A histidine set among nonpolar side chains marks this site on RsfS, a ribosomal silencing factor from Clostridia. The binder is a nanobody. All structures and changes in binding described here come from a computational model, and none has been measured.

Target sequence: METNNENKNILSEPELRFREELKNCVKRIVDAADAKRANDIVAVHVGDKTIITDWFVFMSGTSPIHVKALSDEIEDCAAEMGLPMRRREGYSEGRWIVLDFAGILVHIFHPEEREYYNVERLWMDATTEIIRPEK

Starting nanobody: QVQLVESGGGLVQAGGSLRLSCAASGFTVRGILINWFRRAPGKEREFVAAIYGPFDLTFYTDSVQGRFTISRDHAKNTVSLQMNSLRPEDTAVYYCAADLSLDGAYYDYWGQGTRVTVSA

A model of the two together, with the target as the first chain:
Amino acid sequence: METNNENKNILSEPELRFREELKNCVKRIVDAADAKRANDIVAVHVGDKTIITDWFVFMSGTSPIHVKALSDEIEDCAAEMGLPMRRREGYSEGRWIVLDFAGILVHIFHPEEREYYNVERLWMDATTEIIRPEK
Amino acid sequence: QVQLVESGGGLVQAGGSLRLSCAASGFTVRGILINWFRRAPGKEREFVAAIYGPFDLTFYTDSVQGRFTISRDHAKNTVSLQMNSLRPEDTAVYYCAADLSLDGAYYDYWGQGTRVTVSA
Repeated sequence: METNNENKNILSEPELRFREELKNCVKRIVDAADAKRANDIVAVHVGDKTIITDWFVFMSGTSPIHVKALSDEIEDCAAEMGLPMRRREGYSEGRWIVLDFAGILVHIFHPEEREYYNVERLWMDATTEIIRPEK
Repeated sequence: QVQLVESGGGLVQAGGSLRLSCAASGFTVRGILINWFRRAPGKEREFVAAIYGPFDLTFYTDSVQGRFTISRDHAKNTVSLQMNSLRPEDTAVYYCAADLSLDGAYYDYWGQGTRVTVSA
């Protein structure tokens, strides 16, 4: 259920800090993926429109080995932040890995899967903020 | 033509169970996002449950967590919602919805709904 504009404009101090802390976690995940040479990294905020997650992070690796390495790096990054992982799927095949960090869903694709499924298009209308790696 | 048809609604006493089904024709319910929404009398439609991605990740609104289970049957081309421990506040018309991107366009499909009434 969507909140009305008054509720969105009147967030408590703990809610505002949580939103900023979660966004900072997303930025660190994006930076970690970029340092490991992931391609086409984008994070989108959708939490105002759905309860599925607050943020999606999308990226591609170049091979199953690279996709797994990205997953490992992001898991390590999240552990350093104290961000617990609820679920991990698709690791063994290394073609589409999903990491669920409660409020952040990370999708790590082989490029063929990313293009074929086009999951990002599903969430375009719900997006209220975008984060990409810096130049 | 693409269609979604819900079934399995009815009248049940509080504490009872129902199983809803959503059958698809004109497309396969694999892979992306299938949702259940509900609309109670005089209220806006609200999210109930979703099944997402090729690994069937499930999501639930807080009020149904632990009581409802969404699942998918690829052989029957259906998505189901098992509703246990029903409460009067679960009374609503339940809709399934699907997002498809197979033709290069994003769009939603909705069924006509199935009514669930939970008596005290």

Numbering runs sequentially along each chain and follows no antibody scheme. The histidine is target His107, which lies on a strand and hydrogen-bonds to binder Tyr52 at the start. Each variant is built on, and compared with, the best design so far, called the working design.

## Ile32 to Val, Gly104 to Ala

Changing Ile32 to Val in CDR1 and Gly104 to Ala in CDR3 is strongly disfavored by the calculation. Binder Ile32 has no consistent contact with the target, and Gly104 only grazes target Arg121, yet the variant cannot be placed with confidence. These contacts do not explain the loss, and neither edit is kept.

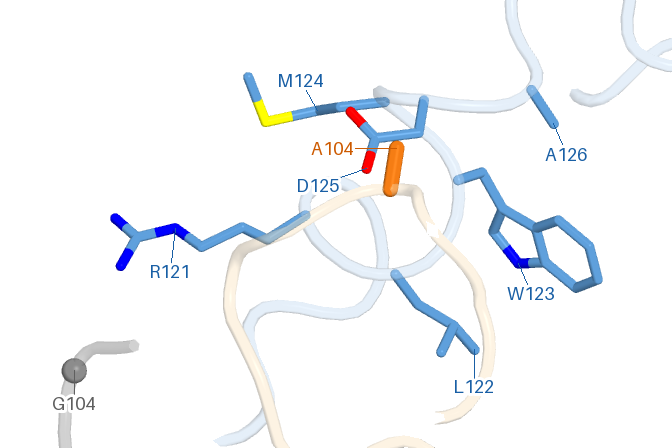
Binder Gly104 to Ala, laid onto the earlier pose, with the old residue in gray, the new in orange and target Arg121 through Ala126 in blue. The close-ups each come from a single predicted structure, whose polar contacts are dashed; the discussion ignores those that don't recur across predictions.

## Pro54 to Trp

With Pro54 changed to Trp in CDR2, predicted binding is much worse. The proline rests against target Trp96, whereas the variant has no reliable pose. A large indole may be hard to accommodate in this version of the binder, so proline stays.

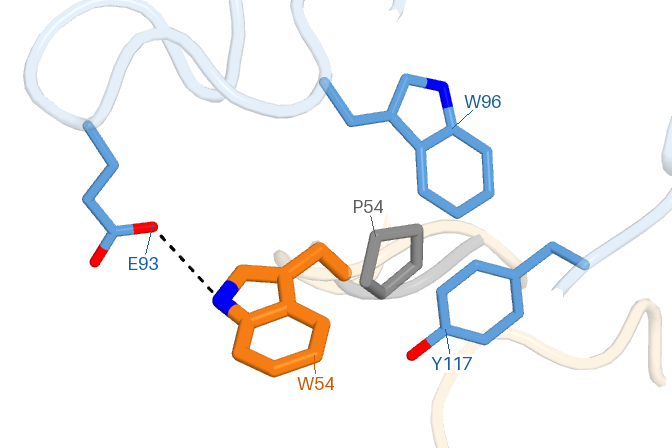
Binder Pro54 to Trp, with target Glu93, Trp96 and Tyr117.

## Leu57 to Ser

Leu57 to Ser, also in CDR2, is predicted to bind far worse. Leucine lies against Arg87 and Val98 on the target's strands, and with serine the model finds no convincing arrangement. A short polar side chain probably cannot cover the valine and the arginine's hydrocarbon stem. Leucine is retained.

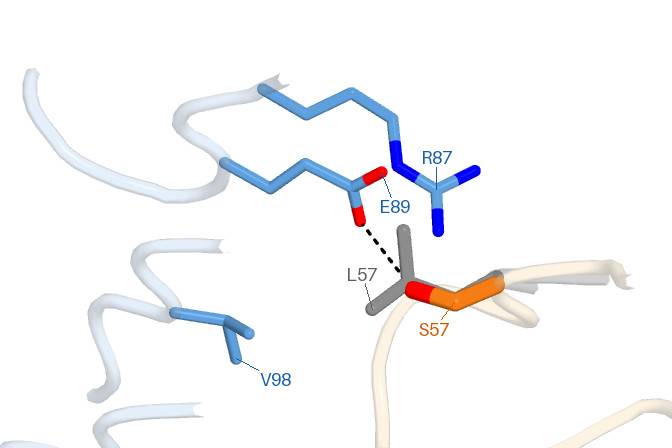
Binder Leu57 to Ser, with target Arg87, Glu89 and Val98.

## Ser101 to Asn

The calculation disfavors Ser101 to Asn in CDR3. The serine has no regular partner on the target at this stage, and the variant's placement is uncertain, so the contacts offer no explanation. The working design is unchanged.

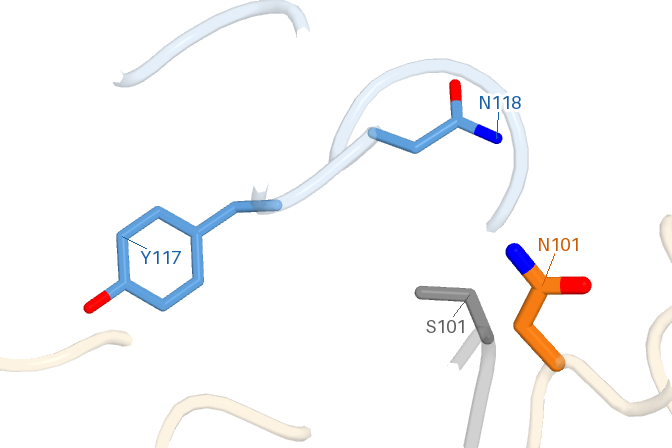
Binder Ser101 to Asn, with target Tyr117 and Asn118.

## Leu33 to Trp

Changing Leu33 to Trp in CDR1 makes predicted binding much worse. Leucine meets a nonpolar patch formed by target Ile52 and Trp123. Tryptophan is hydrophobic too, but it yields no dependable pose, which suggests that it is too bulky here. The edit is dropped.

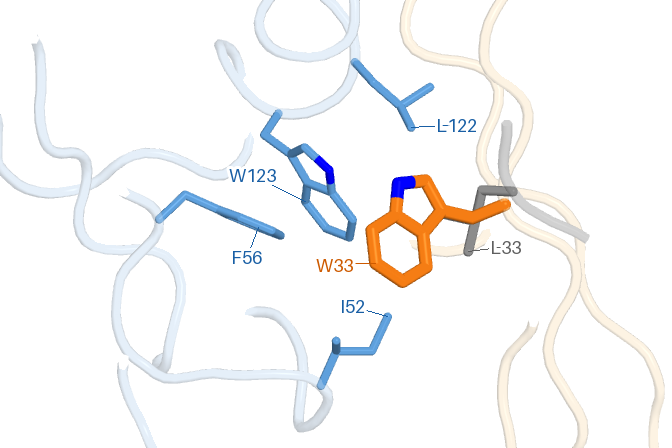
Binder Leu33 to Trp, with target Ile52, Phe56, Leu122 and Trp123.

## Gly31 to Tyr, Leu33 to Phe

The CDR1 variant combining Gly31 to Tyr and Leu33 to Phe is predicted to bind worse. Binder Gly31 has no lasting target contact, while Leu33 touches target Ile52 and Trp123; where the new rings sit is uncertain. Crowding at position 33 is again plausible, though losing glycine's flexibility could also matter. Neither edit goes forward.

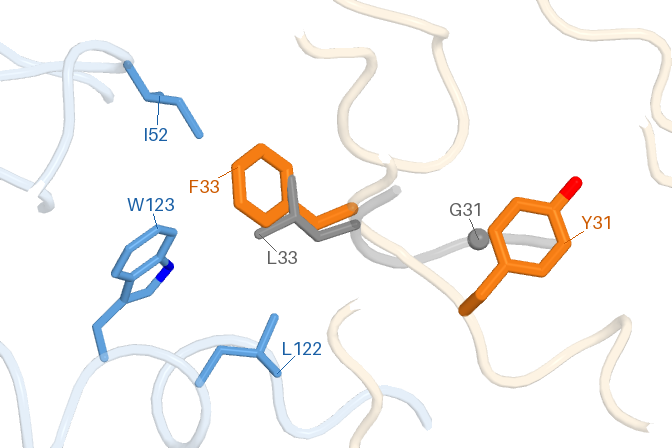
Binder Leu33 to Phe and Gly31 to Tyr, with target Ile52, Leu122 and Trp123.

## Leu57 to Gln

Leu57 to Gln is heavily disfavored by the calculation. No trustworthy pose replaces the one in which leucine meets target Arg87 and Val98. Glutamine has more reach than serine, so the two results together suggest that nonpolar character matters here. The starting nanobody remains the working design.

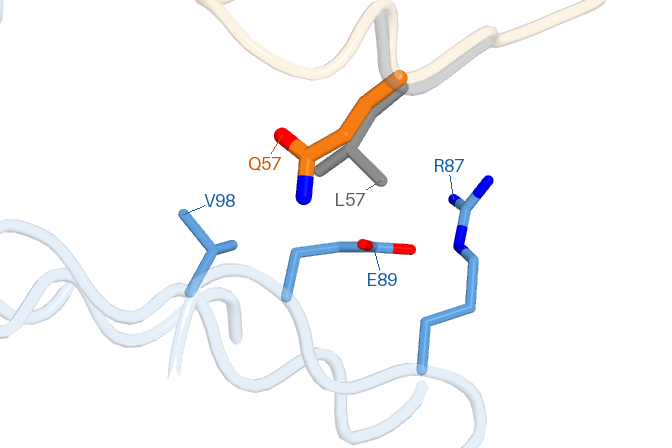
Binder Leu57 to Gln, laid onto the earlier pose, with target Arg87, Glu89 and Val98.

## Phe59 to Tyr, Asp108 to Arg

Phe59 to Tyr in CDR2, together with Asp108 to Arg in CDR3, is predicted to bind far better. Binder Asp108 has no stable target contact, but arginine hydrogen-bonds to the backbone of Lys49 in a target loop. Its long side chain carries hydrogen-bond donors that aspartate lacks. Binder Tyr59 keeps the phenylalanine's contact with target Ile52 and loses the one with Leu105.

The pose also shifts. Binder Ser101 now touches target Leu122 and hydrogen-bonds to target Asp125, binder Tyr106 reaches target Ala126, and binder Leu57 leaves target Val98. This variant alone cannot divide the credit, and both edits enter the working design.

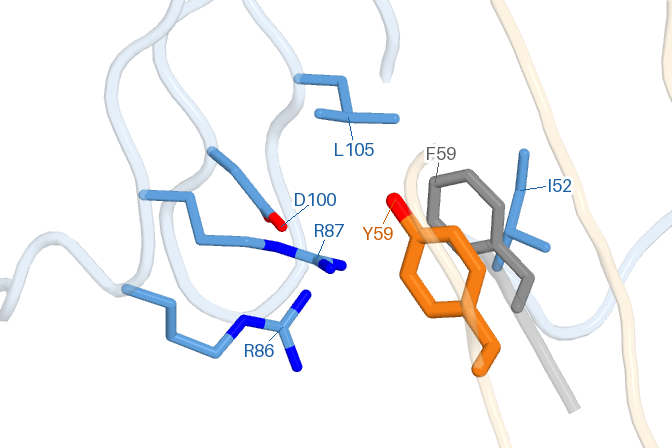
Binder Phe59 to Tyr, with target Ile52, Arg86, Arg87, Asp100 and Leu105.

## Tyr59 to Phe

Returning Tyr59 to Phe is favored by the calculation. Either ring lies against target Ile52, so the contacts do not distinguish them; perhaps the hydroxyl is awkward beside a nonpolar surface. The new working design differs from the start only by Asp108 to Arg, which identifies that edit as the source of the preceding predicted gain.

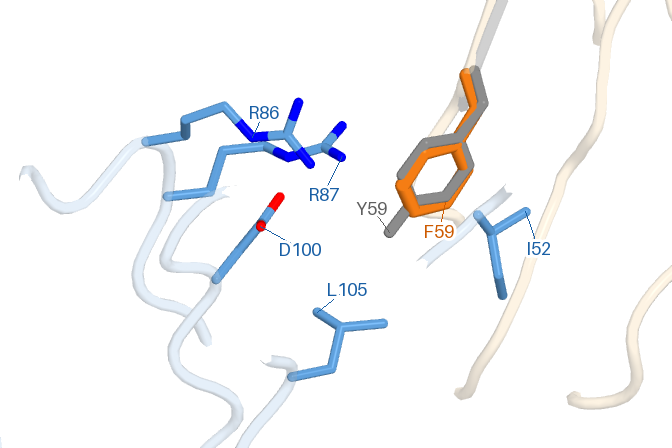
Binder Tyr59 to Phe, with target Ile52, Arg86, Arg87, Asp100 and Leu105.

## Tyr52 to Trp, Leu57 to Phe

Predicted binding is far worse with Tyr52 to Trp and Leu57 to Phe, both in CDR2. Binder Tyr52 nestles among target Ile52, Phe56, Leu105, His107 and Trp123, hydrogen-bonding to the histidine and the tryptophan, while binder Leu57 leans on target Arg87. The variant has no settled placement. Either larger side chain could disrupt the fit, and both are discarded.

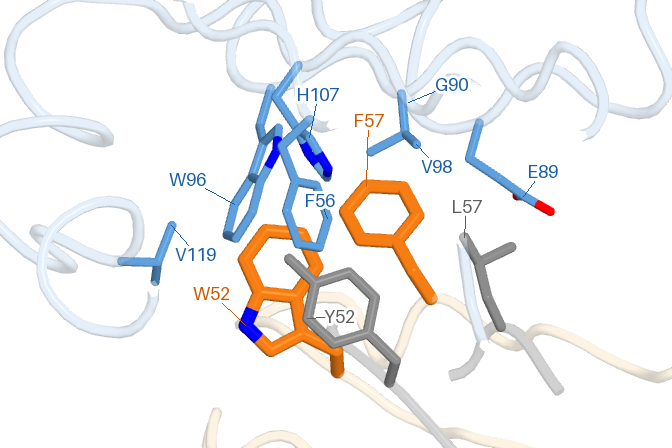
Binder Tyr52 to Trp and Leu57 to Phe, with target residues including Phe56, Glu89, Val98 and His107.

## Leu33 to Val, Pro54 to Trp

The variant pairing Leu33 to Val with Pro54 to Trp is predicted to bind better. The smaller valine preserves contact with target Ile52 and Trp123. Binder Trp54 keeps proline's partner, target Trp96, and extends to target Tyr117, giving its broad ring aromatic neighbors. Elsewhere, binder Tyr106 gains a hydrogen bond to the target Lys49 backbone, and binder Tyr52 loses its bond to target Trp123.

Pro54 to Trp alone is strongly disfavored in the starting nanobody, so its effect appears to depend on context. Binder Val33, Arg108 or both may let it fit. Both new edits are carried forward, with neither credited separately.

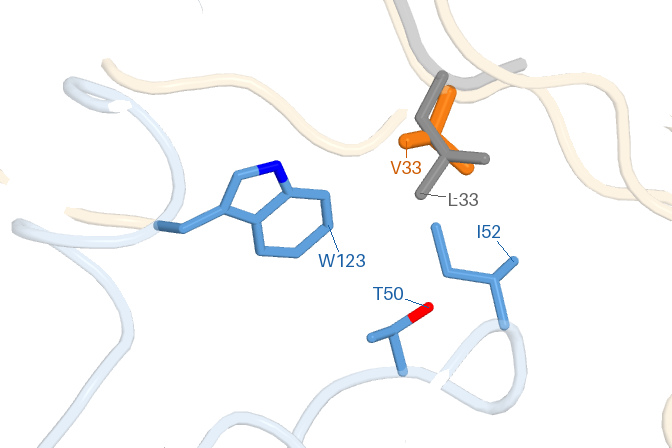
Binder Leu33 to Val, with target Thr50, Ile52 and Trp123.

## Tyr52 to Glu, Arg108 to Lys

The calculation disfavors Tyr52 to Glu combined with Arg108 to Lys. Lysine maintains the hydrogen bond to the target Lys49 backbone. Glutamate, however, only brushes target Ile52, giving up tyrosine's packing and its bond to target His107. Binder Asp99 gains contact with target Trp123. A charge in place of a well-packed ring is the likelier cause, although the edits are not separated. Neither is kept.

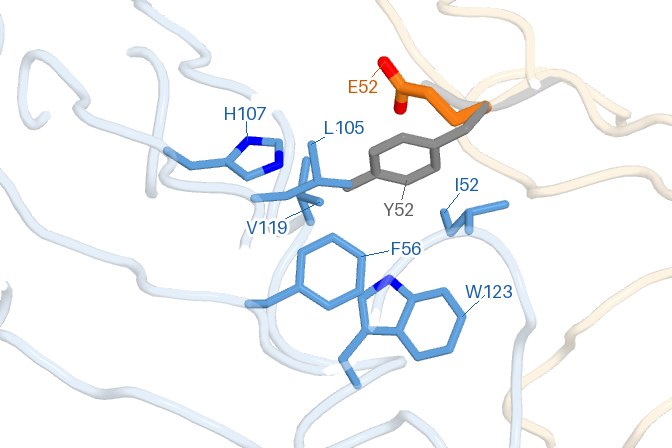
Binder Tyr52 to Glu, with target Ile52, Phe56, Leu105, His107, Val119 and Trp123.

## Tyr52 to Phe, Gly104 to Lys

Tyr52 to Phe with Gly104 to Lys is predicted to bind much worse. Phenylalanine lacks the hydroxyl that bonds to target His107, and lysine adds bulk and charge where glycine only skims target Asp125. The model cannot position the variant reliably, and either edit could be responsible. The working design stands.

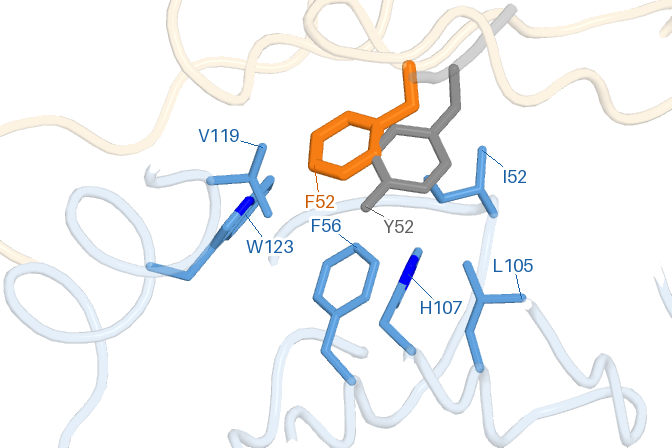
Binder Tyr52 to Phe, with target Ile52, Phe56, Leu105, His107, Val119 and Trp123.

## Tyr52 to Ile, Trp54 to Leu

Changing Tyr52 to Ile and Trp54 to Leu is strongly disfavored by the calculation. The edits remove the ring that meets target Phe56 and His107 and the ring that spans target Trp96 and Tyr117, and no credible pose emerges. Hydrophobicity alone seems insufficient at one or both positions, so the aromatic residues stay.

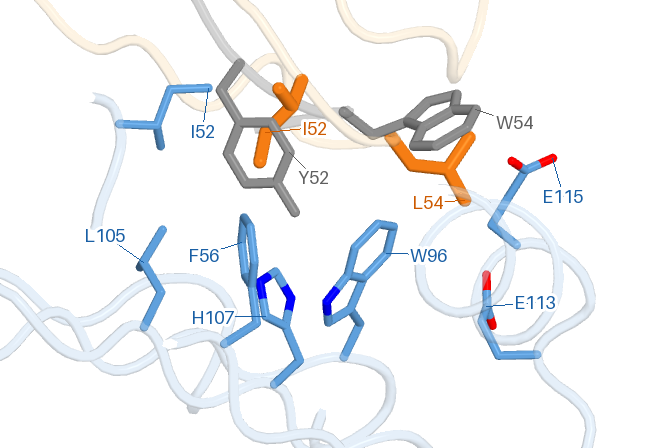
Binder Tyr52 to Ile and Trp54 to Leu, with target residues including Ile52, Phe56, Trp96 and His107.

## Tyr52 to Met

On its own, Tyr52 to Met gives far worse predicted binding. Methionine offers neither a flat ring for the patch around target Phe56 and Trp123 nor a hydroxyl for target His107, and the variant's pose is unresolved. This single edit supports the importance of tyrosine without showing which feature matters more. Tyrosine is retained.

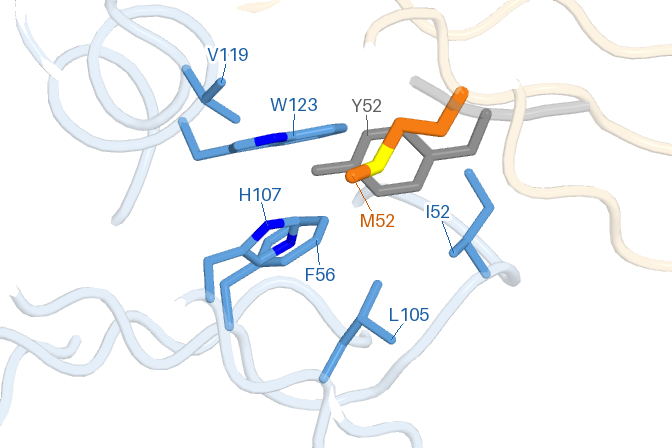
Binder Tyr52 to Met, with target Ile52, Phe56, Leu105, His107, Val119 and Trp123.

## The resulting design

The best design overall carries Leu33 to Val, Pro54 to Trp and Asp108 to Arg. It is predicted to bind far better than the start, and its interface is modelled with confidence.

Final nanobody: QVQLVESGGGLVQAGGSLRLSCAASGFTVRGIVINWFRRAPGKEREFVAAIYGWFDLTFYTDSVQGRFTISRDHAKNTVSLQMNSLRPEDTAVYYCAADLSLDGAYYRYWGQGTRVTVSA

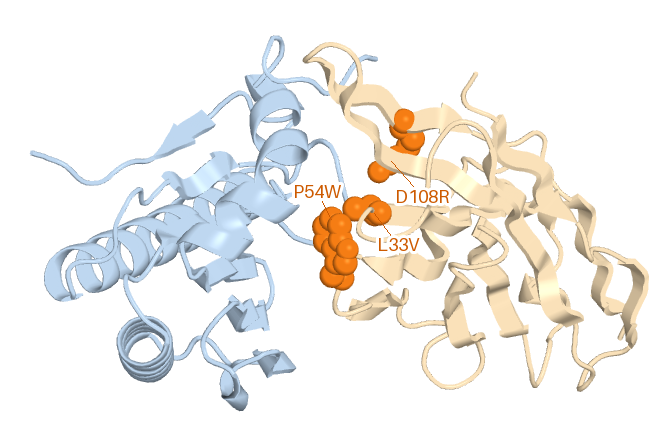
The whole final complex, with the target in pale blue, the binder in pale orange and the side chains that differ from the start as orange spheres.

## What this target wants

The predictions favor an aromatic CDR2 built around binder Tyr52, whose ring fits among target Ile52, Phe56, Leu105 and Trp123 while its hydroxyl bonds to His107. Binder Phe59 is preferred to tyrosine beside target Ile52, and binder Leu57 supplies a nonpolar surface against target Arg87 and Glu89. A compact aliphatic residue suits binder position 33. Tryptophan at position 54 reaches target Trp96 and Tyr117, but is favored only in the design that also has Val33 and Arg108.

In CDR3, the predictions favor a long hydrogen-bond donor at position 108, with arginine joining binder Tyr106 at the target Lys49 backbone, while binder Ser101 bonds to target Asp125. Other modelled contacts are untested by edits: binder Phe47 on target Ile51, binder Phe55 across target Glu89, Gly90, Trp96 and Val98, and the binder Thr58 backbone with target Arg87.

The calculation argues against replacing binder Tyr52, against polar side chains at position 57 and against large rings at position 33. Asparagine at 101 is disfavored in the starting design. Replacing Gly104 also deserves caution, although it is only ever changed alongside another edit.